The target is a morphogenetic protein from Gammaproteobacteria.

Target sequence: MIFNGEMVRAILDGRKTQTRRIIKPQPFDRSQYRRDHQIEIISGRAENGDEIDGLYAYTKSTGGTWDAKCPFGQPGDRLWVRETSGLQVRRDALGGTGEFRVYRASNPDAIRYKTASGETAPIKWVPSIHMPRYASRITLEITDVRVERLKHIPRDGIIAEGYPAERAIDGGDYDQFLWYRDLWESIYGVGSWQANPWIWVIEFKQIK

Starting minibinder sequence: MRSRSDRDELYERLLREARAAMKAEAPQAMRELLAETGSEERAWQLWHELVEARERQYRRQIARLLQ

Folding the sequences together gives this model.
């Protein structure tokens, strides 16, 4: 699961315990009525009695059925975090040199090495999407999965998304709303908040 | 009367001022919503709708001003 540096810091600080991700595909064509359809979560068995692997969002209407598998898993499953990382050159105990992994969320000002003349070589940061599993330092356990409308996020949900501690000093209800809407649109683009899509709410705890 | 670049800059400044006003109004607006609904959860949901309605109003006012 991919998180940016701010979200990684929020996880490590214990502030972020939820993430919201858009469901693909969305139920029903956007050109149809907007109705509040009752969306259920099913696992273990489909409506036709077949066994299913994983957790699904499901709804049934007079025009047909819709479902989507949760791509992140189900409660009890573990997720490894992908984040921006790189390699720093350090002197080892035998006087040689070795490469040591650093993470941008924790060490944003890290350098790869310093020359004898005092010039610095920058870290070649590897994007989170290219992080190999063995490089991941954070493991999460899913504790709950829900399906909600984006705009129904409660106040404690915004806090659990990682609302920054420095904003909380005098932020208030408007700042919480502004922060989360701006975060959502920074990820999914302009207009994505107003679309008010159905989303997965993934609750988790850090286990490593 | 104004260049496109000047209008864009003025638009953004006016929008920042409107957001500052909404931040200042938020504590009183939330107290009123809580008193009216008797429920923190319902007050919070209505708060989101109020903020969006107020932002639409400000954007319309700014657009009129810049014509």
């Amino acid at each position: 699961m991919i998180f940016n540096g701010e979200m990684v810091r929020a996880i490590l600080d214990g502030r972020k315990t939820q993430t919201r991700r858009i469901i693909k595909p969305q139920p029903f064509d956007r050109s149809q009525y907007r109705r509040d359809h009752q969306i259920e979560i099913i696992s273990g068995r489909a409506e036709n009695g077949d066994e299913i692997d994983g957790l699904y969002a499901y709804t049934k209407s007079t025009g047909g059925t819709w479902d989507a598998k949760c791509p992140f898993g189900q409660p009890g499953d573990r997720l490894w975090v992908r984040e921006t990382s790189g390699l720093q050159v350090r002197r080892d105990a035998l006087g040689g040199t070795g490469e040591f992994r650093v993470y941008r969320a924790s060490n944003p000002d890290a350098i790869r090495y310093k020359t004898a003349s005092g010039e610095t070589a920058p870290i070649k940061w590897v994007p989170s999407i290219h992080m190999p599993r063995y490089a991941s330092r954070i493991t999460l356990e899913i504790t709950d999965v829900r399906v909600e409308r984006l705009k129904h996020i409660p106040r404690d949900g915004i806090i659990a998304e990682g609302y920054p501690a420095e904003r909380a000093i005098d932020g208030g209800d408007y700042d919480q709303f502004l922060w989360y809407r701006d975060l959502w649109e920074s990820i999914y683009g302009v207009g994505s908040w107003q679309a008010n899509p159905w989303i997965w709410v993934i609750e988790f705890k850090q286990i490593k | 009367m104004r260049s496109r670049s000047d209008r864009d800059e003025l638009y953004e400044r006016l929008l920042r001022e409107a957001r500052a006003a909404m931040k200042a109004e938020a504590p009183q607006a939330m107290r009123e919503l809580l008193a009216e609904t008797g429920s923190e959860e319902r007050a919070w949901q209505l708060w989101h709708e109020l903020v969006e309605a107020r932002e639409r109003q400000y954007r319309r006012q700014i657009a009129r001003l810049l014509q």

All structures here are predictions, and every verdict on binding is computed from them rather than measured.

What does R7Y, in the binder's first helix, do to the starting design? The modelled interface improves. Neither the arginine nor the tyrosine keeps a steady hold on the target, so the contacts at this position do not explain the gain. This variant becomes the incumbent, the best design so far and the base for the next replacement.

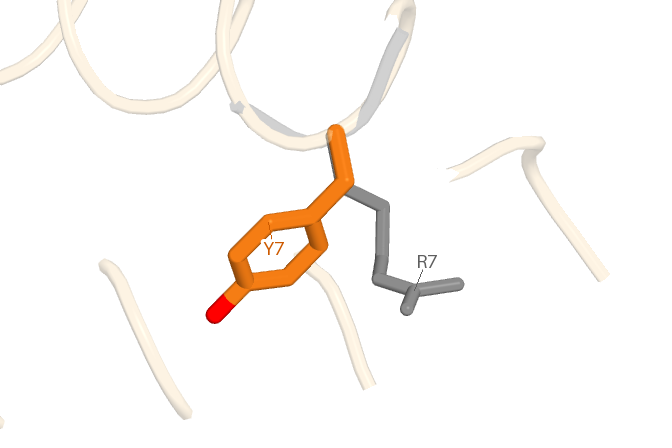
R7Y, with the old binder laid onto the new pose and no target residue near enough to draw; close-ups show old side chains in gray, new ones in orange and target residues in blue. Here and below, any dashes link polar atoms that lie close in one sampled model; the text counts only contacts that most of the models share.

How does the incumbent respond to E55Q in its second helix? The modelled interface deteriorates sharply. The binder's E55 forms a salt bridge with target R181 and a hydrogen bond with target Y174, whereas the variant cannot be placed reliably on the target. Glutamine has nearly the same shape and can still hydrogen-bond, which suggests that the negative charge is what matters. E55 stays.

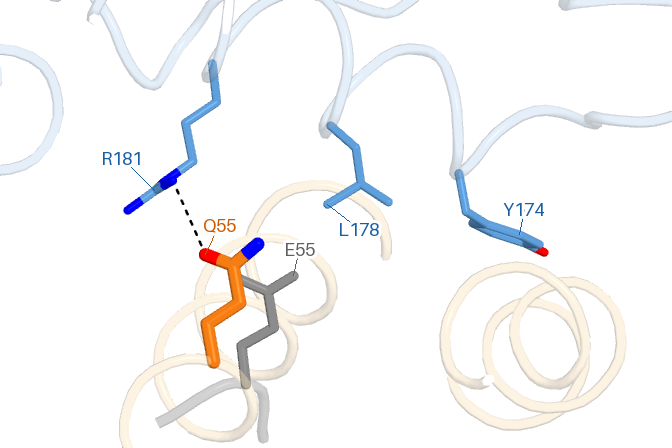
E55Q beside target Y174, L178 and R181.

What follows from R19Q in the binder's first helix? Predicted binding is essentially unchanged. The arginine lies against target Y174, and in the starting model it sits near the like charge of target R181. Glutamine drops that charge and keeps the Y174 contact, but binder K23 loses its hydrogen bond to the backbone of target D170. The effects may cancel, or both may be small. The incumbent stands.

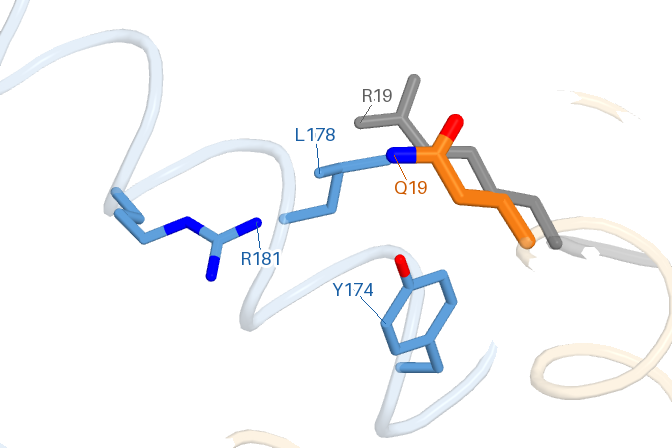
R19Q with target Y174, L178 and R181.

And if the binder takes E55V in its second helix? This replacement is predicted to diminish binding greatly, and no dependable pose emerges. Valine is short and nonpolar, able neither to pair with target R181 nor to hydrogen-bond with target Y174. As with glutamine, the missing carboxylate is the likely cause, and the variant is dropped.

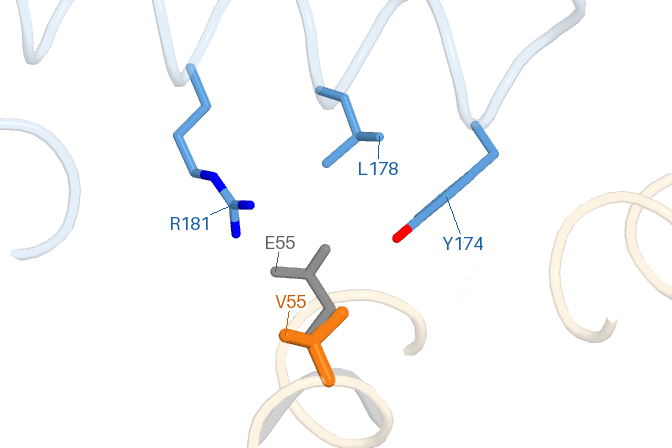
E55V, laid onto the earlier design's pose, near target Y174, L178 and R181.

How do M22F in the binder's first helix and Q45A and E52Q in its second fare together? The modelled interface deteriorates badly, leaving the binder's position uncertain. In the incumbent, M22 rests on target Y174 and Q45 on target H152. Binder E52 forms a salt bridge with target K151, lies against F177 and hydrogen-bonds to W193 and Q194. Neutralizing such a well-connected residue is a plausible cause, but the bulkier phenylalanine or shorter alanine could also be responsible. None is kept.

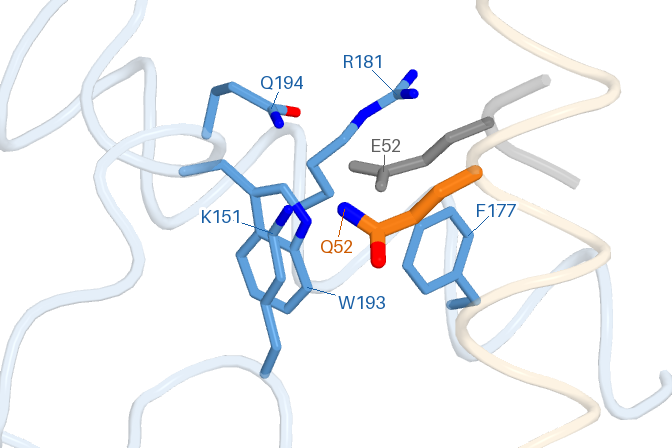
E52Q among target K151, F177, R181, W193 and Q194.

What comes of combining A26G in the binder's first helix with E41M and E55R in its second? Predicted binding falls steeply, and the variant finds no reliable placement. Binder A26 only grazes target Y174, and E41 has no lasting partner. Arginine at 55 would confront target R181 with a like charge, while glycine could loosen the first helix. Blame cannot be apportioned, though the result agrees with the earlier losses of E55. The incumbent remains.

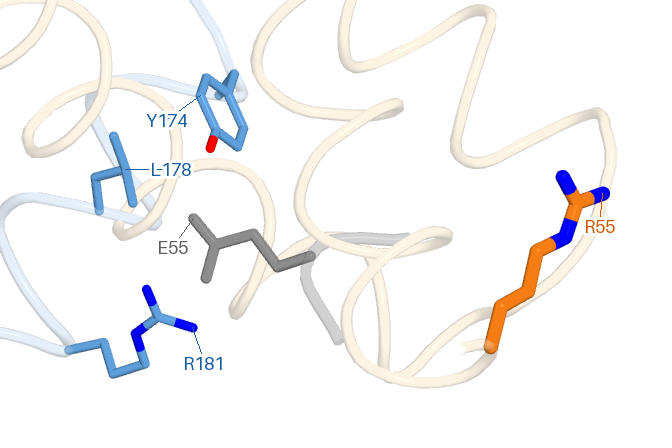
E55R, laid onto the earlier design's pose, with target Y174, L178 and R181.

What is the effect of R56Q in the binder's second helix? The modelled interface deteriorates, though less drastically than in the preceding variant. Binder R56 has no persistent contact with the target, yet with glutamine there the pose becomes uncertain. The contacts offer no explanation, and the arginine is retained.

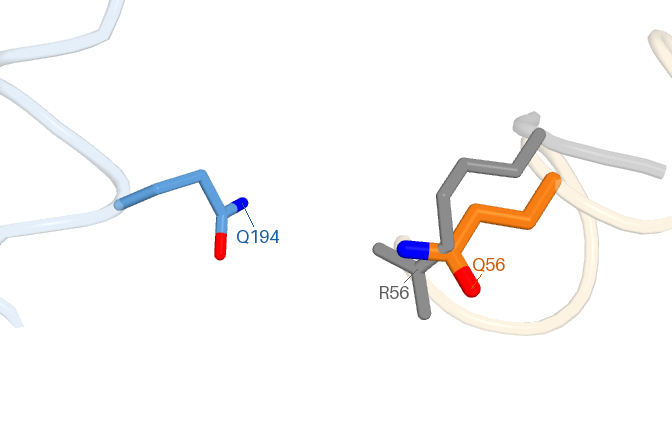
R56Q near target Q194.

What happens with K23W in the binder's first helix? It is predicted to diminish binding severely. The incumbent's lysine hydrogen-bonds to the backbone of D170, in a target loop, while the tryptophan variant has no trustworthy pose. A large, rigid ring probably cannot stand in for a flexible chain with a charged tip at this spot. K23 stays.

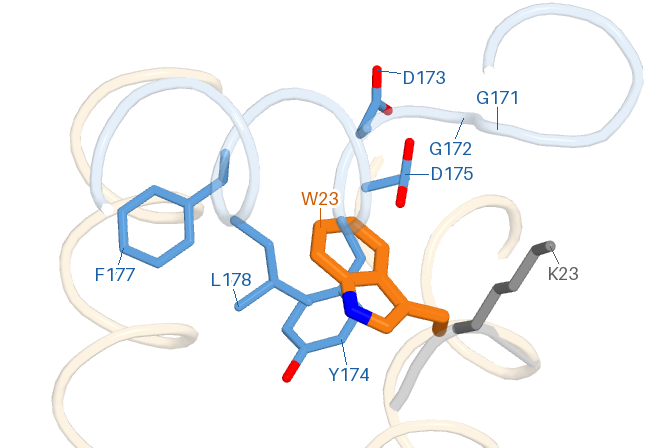
K23W, laid onto the earlier design's pose, beside target G171, G172, D173, Y174, D175, F177 and L178.

How does the binder's second helix take Q45N, E55A and R56N at once? The modelled interface deteriorates greatly, and the docking becomes unreliable. Asparagine shortens the side chain that meets target H152, alanine removes the partner of target R181 and Y174, and the arginine at 56 goes too. Binder positions 55 and 56 have each proved sensitive alone, so several causes are possible. The variant is set aside.

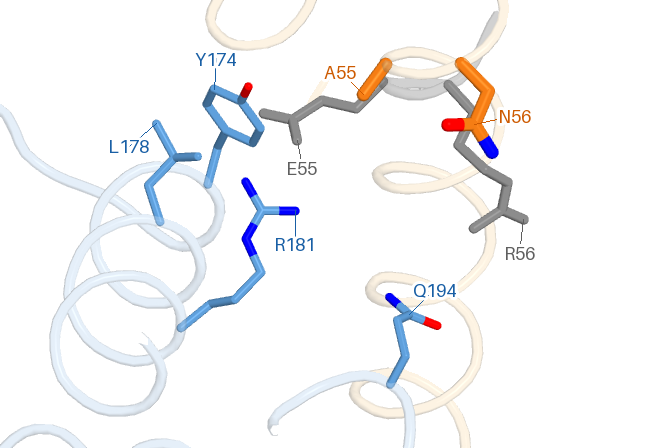
E55A and R56N, laid onto the earlier design's pose, with target Y174, L178, R181 and Q194.

Where does W47Y, in the binder's second helix, lead? It is predicted to boost binding substantially. Tyrosine lies against target D173 and Y174 just as tryptophan does, and binder E40 now makes a salt bridge with target R155, present in the starting model but not in the incumbent's. The smaller ring may let the helix settle more comfortably while preserving aromatic contact. The design carrying R7Y and W47Y is the new incumbent.

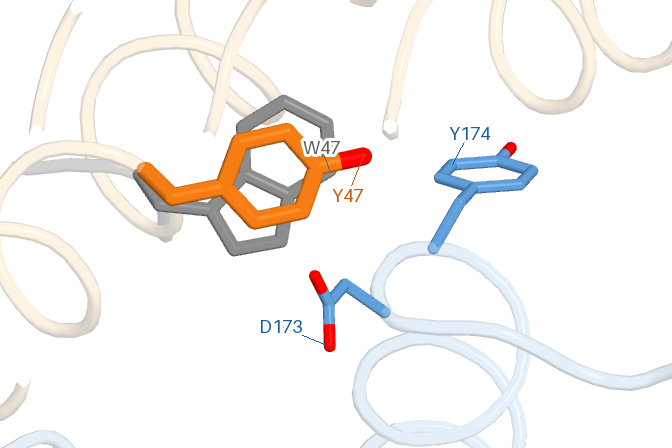
W47Y against target D173 and Y174.

What about R2L, in the loop at the binder's N-terminus? The modelled interface holds about level. Neither residue engages the target steadily, so exchanging a charge for a hydrophobic group here seems to matter little. The replacement is not adopted.

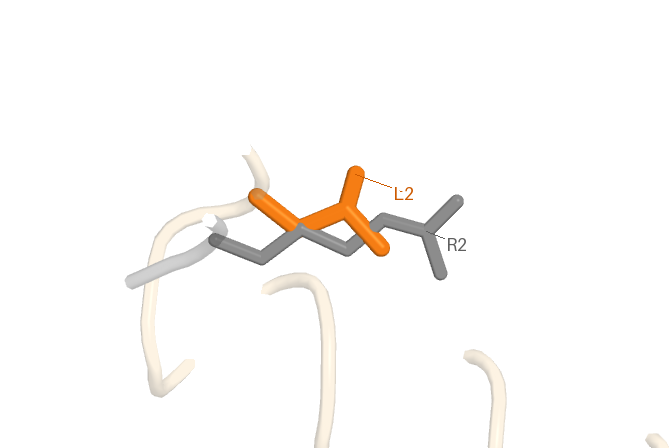
R2L, with no target residue close enough to draw.

How does A26L in the binder's first helix turn out? The modelled interface deteriorates markedly. Leucine makes fuller contact with target Y174 than alanine's glancing touch, and binder Y47 gains a hydrogen bond to that residue's backbone. However, binder M30 loses its contact with target D173. The extra bulk may wedge the first helix out of position, showing how new contacts can accompany a poorer overall fit. A26 stays.

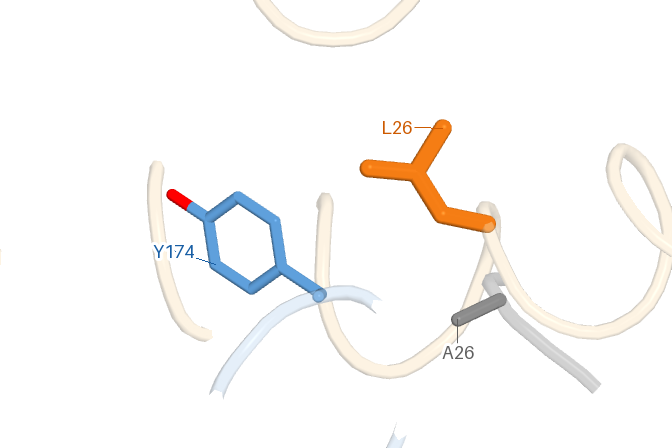
A26L next to target Y174.

What does the binder make of K23I in its first helix? A large drop in binding is predicted. In this incumbent, the lysine holds target D170 by both a salt bridge and a backbone hydrogen bond. Isoleucine gives these up and leans on target Y174 instead. Together with K23W, this suggests that hydrophobic contact is a poor substitute for lysine's polar reach to the loop. The incumbent is unchanged.

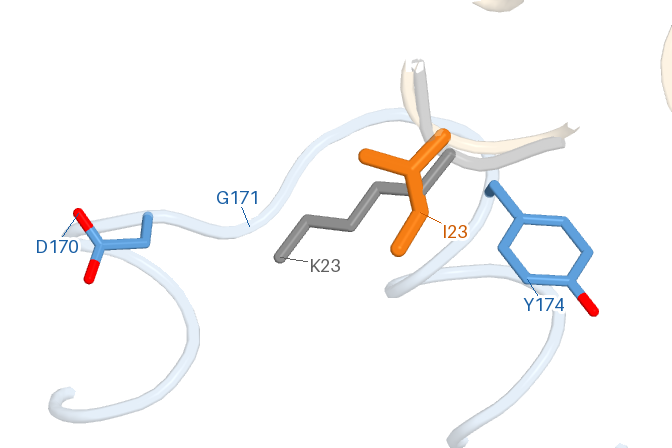
K23I with target D170, G171 and Y174.

What results from M30R in the binder's first helix plus E40Y and E52S in its second? The modelled interface deteriorates heavily, with no credible placement of the binder. The variant replaces the methionine resting on target D173 and removes the acids paired with target R155 and K151. Serine is probably also too short to keep E52's contacts with target F177, W193 and Q194. No replacement is isolated, and all are discarded.

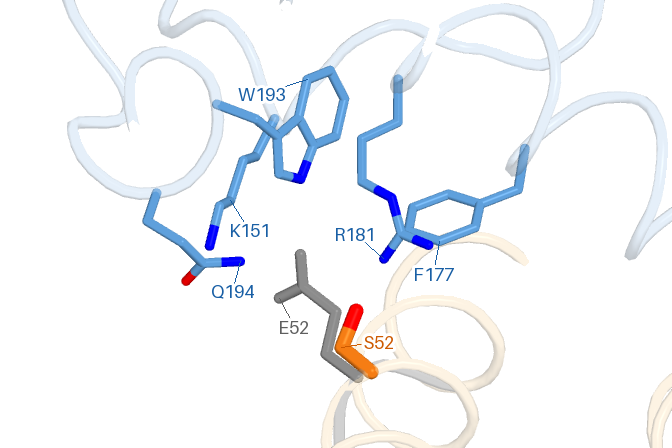
E52S, laid onto the earlier design's pose, among target K151, F177, R181, W193 and Q194.

How do E17Q and Q28A in the binder's first helix perform with H48M in its second? Together they are predicted to boost binding. Positions 17 and 28 have no steady target partner before or after. Methionine at 48 gives up histidine's hydrogen bond to the backbone of target K151 but stays against target F177. Binder W44 now reaches F177 too, and Q45 gains a hydrogen bond to the backbone of target I153, while E55 loses its bond to target Y174. A flexible, nonpolar side chain may suit this aromatic patch, although the credit belongs to the set. All three enter the incumbent.

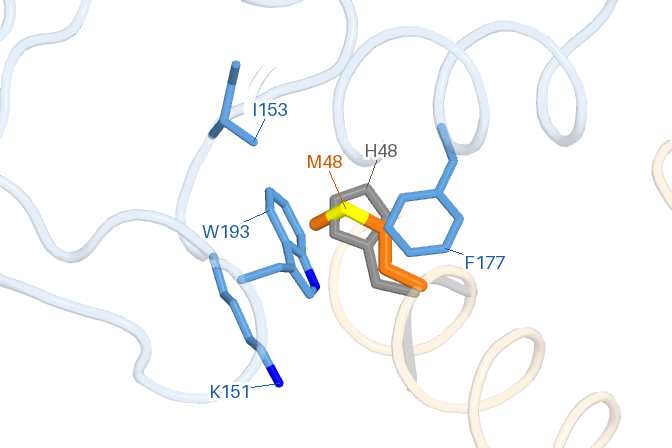
H48M with target K151, I153, F177 and W193.

What if Y47W now returns tryptophan to the binder's second helix? The modelled interface deteriorates sharply. Either ring contacts target D173 and Y174. With tryptophan, binder E55 recovers its hydrogen bond to target Y174, but binder K23 loses its salt bridge with target D170. Tyrosine is thus preferred in both backgrounds, perhaps because ring size affects how the whole binder seats. Y47 stays.

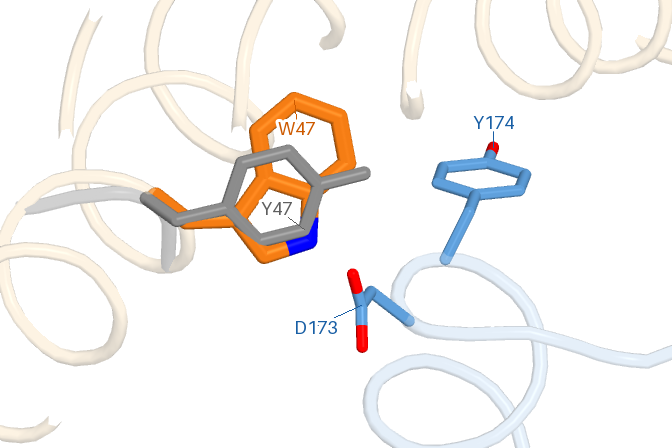
Y47W against target D173 and Y174.

What is the verdict on M30E in the binder's first helix with M48E and E55K in its second? They are predicted to diminish binding greatly, and the pose is no longer dependable. On the incumbent's pose, glutamate at 30 would meet the like charge of target D173, glutamate at 48 the nonpolar ring of target F177, and lysine at 55 the positive target R181. Each is a plausible mismatch, but their effects cannot be separated. None is carried forward.

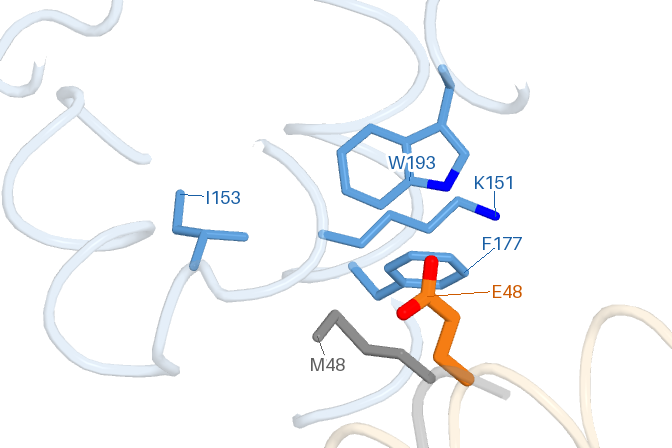
M48E, laid onto the earlier design's pose, near target K151, I153, F177 and W193.

What changes with R2L in the binder's opening loop and S5E and D6E in its first helix? Predicted binding stays much the same. These positions make no sustained target contact in either form, which probably explains why the added negative charge has little effect. The incumbent is retained.

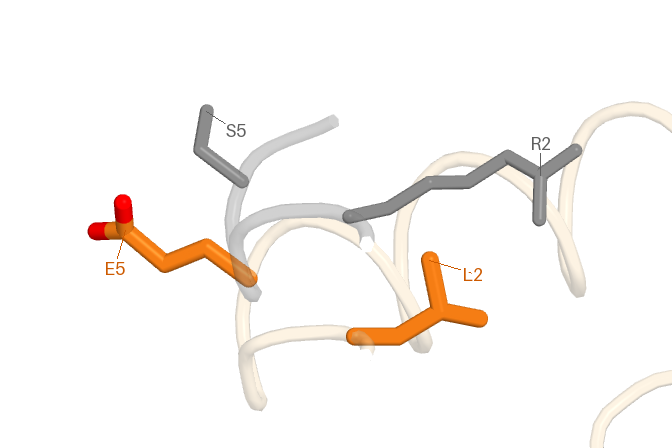
R2L and S5E, with no target residue within drawing range.

The best design overall carries R7Y, E17Q, Q28A, W47Y and H48M. Its modelled interface is confidently placed and greatly improved over the start.

Final sequence: MRSRSDYDELYERLLRQARAAMKAEAPAAMRELLAETGSEERAWQLYMELVEARERQYRRQIARLLQ

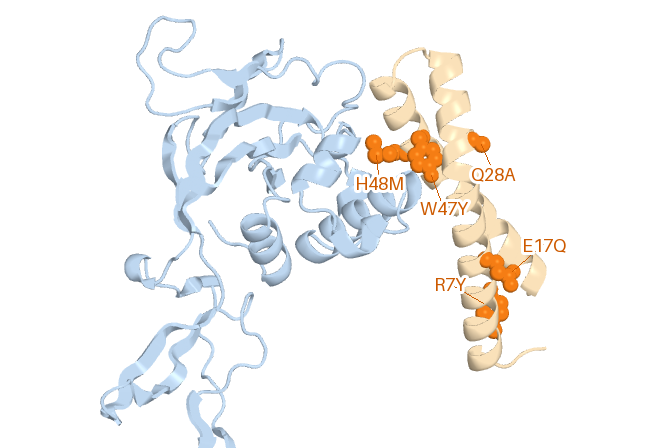
The whole final complex, with the target in pale blue, the binder in pale orange and side chains that differ from the start as orange spheres.

For this target, the predictions favor a nonpolar and aromatic center bordered by complementary charges. Target Y174 is surrounded by binder R19, M22, Y47 and V51, and target F177 by binder W44, M48, V51 and E52. Binder W44 also covers target P154, R155, I158 and D173, with binder M30 against D173 as well. The backbone of target I153 hydrogen-bonds to binder W44 and Q45.

Around that center, the models favor an acid at binder position 55 for target R181, and a lysine at 23 for target D170. Binder E52 bridges to target K151 and R181 and hydrogen-bonds to W193 and Q194, while binder E40 pairs with target R155. Keeping these two acids and the methionines at 30 and 48 seems prudent, though those positions are tested only in combinations.

The predictions prefer tyrosine to tryptophan at binder position 47 and alanine to leucine at 26, and they favor Y7 and R56 for reasons the contacts leave open. Binder positions 2, 5 and 6 appear tolerant, and 19 accepts glutamine. What they disfavor most clearly is losing the negative charge at 55, putting a hydrophobic residue at 23, or adding bulk beside target Y174.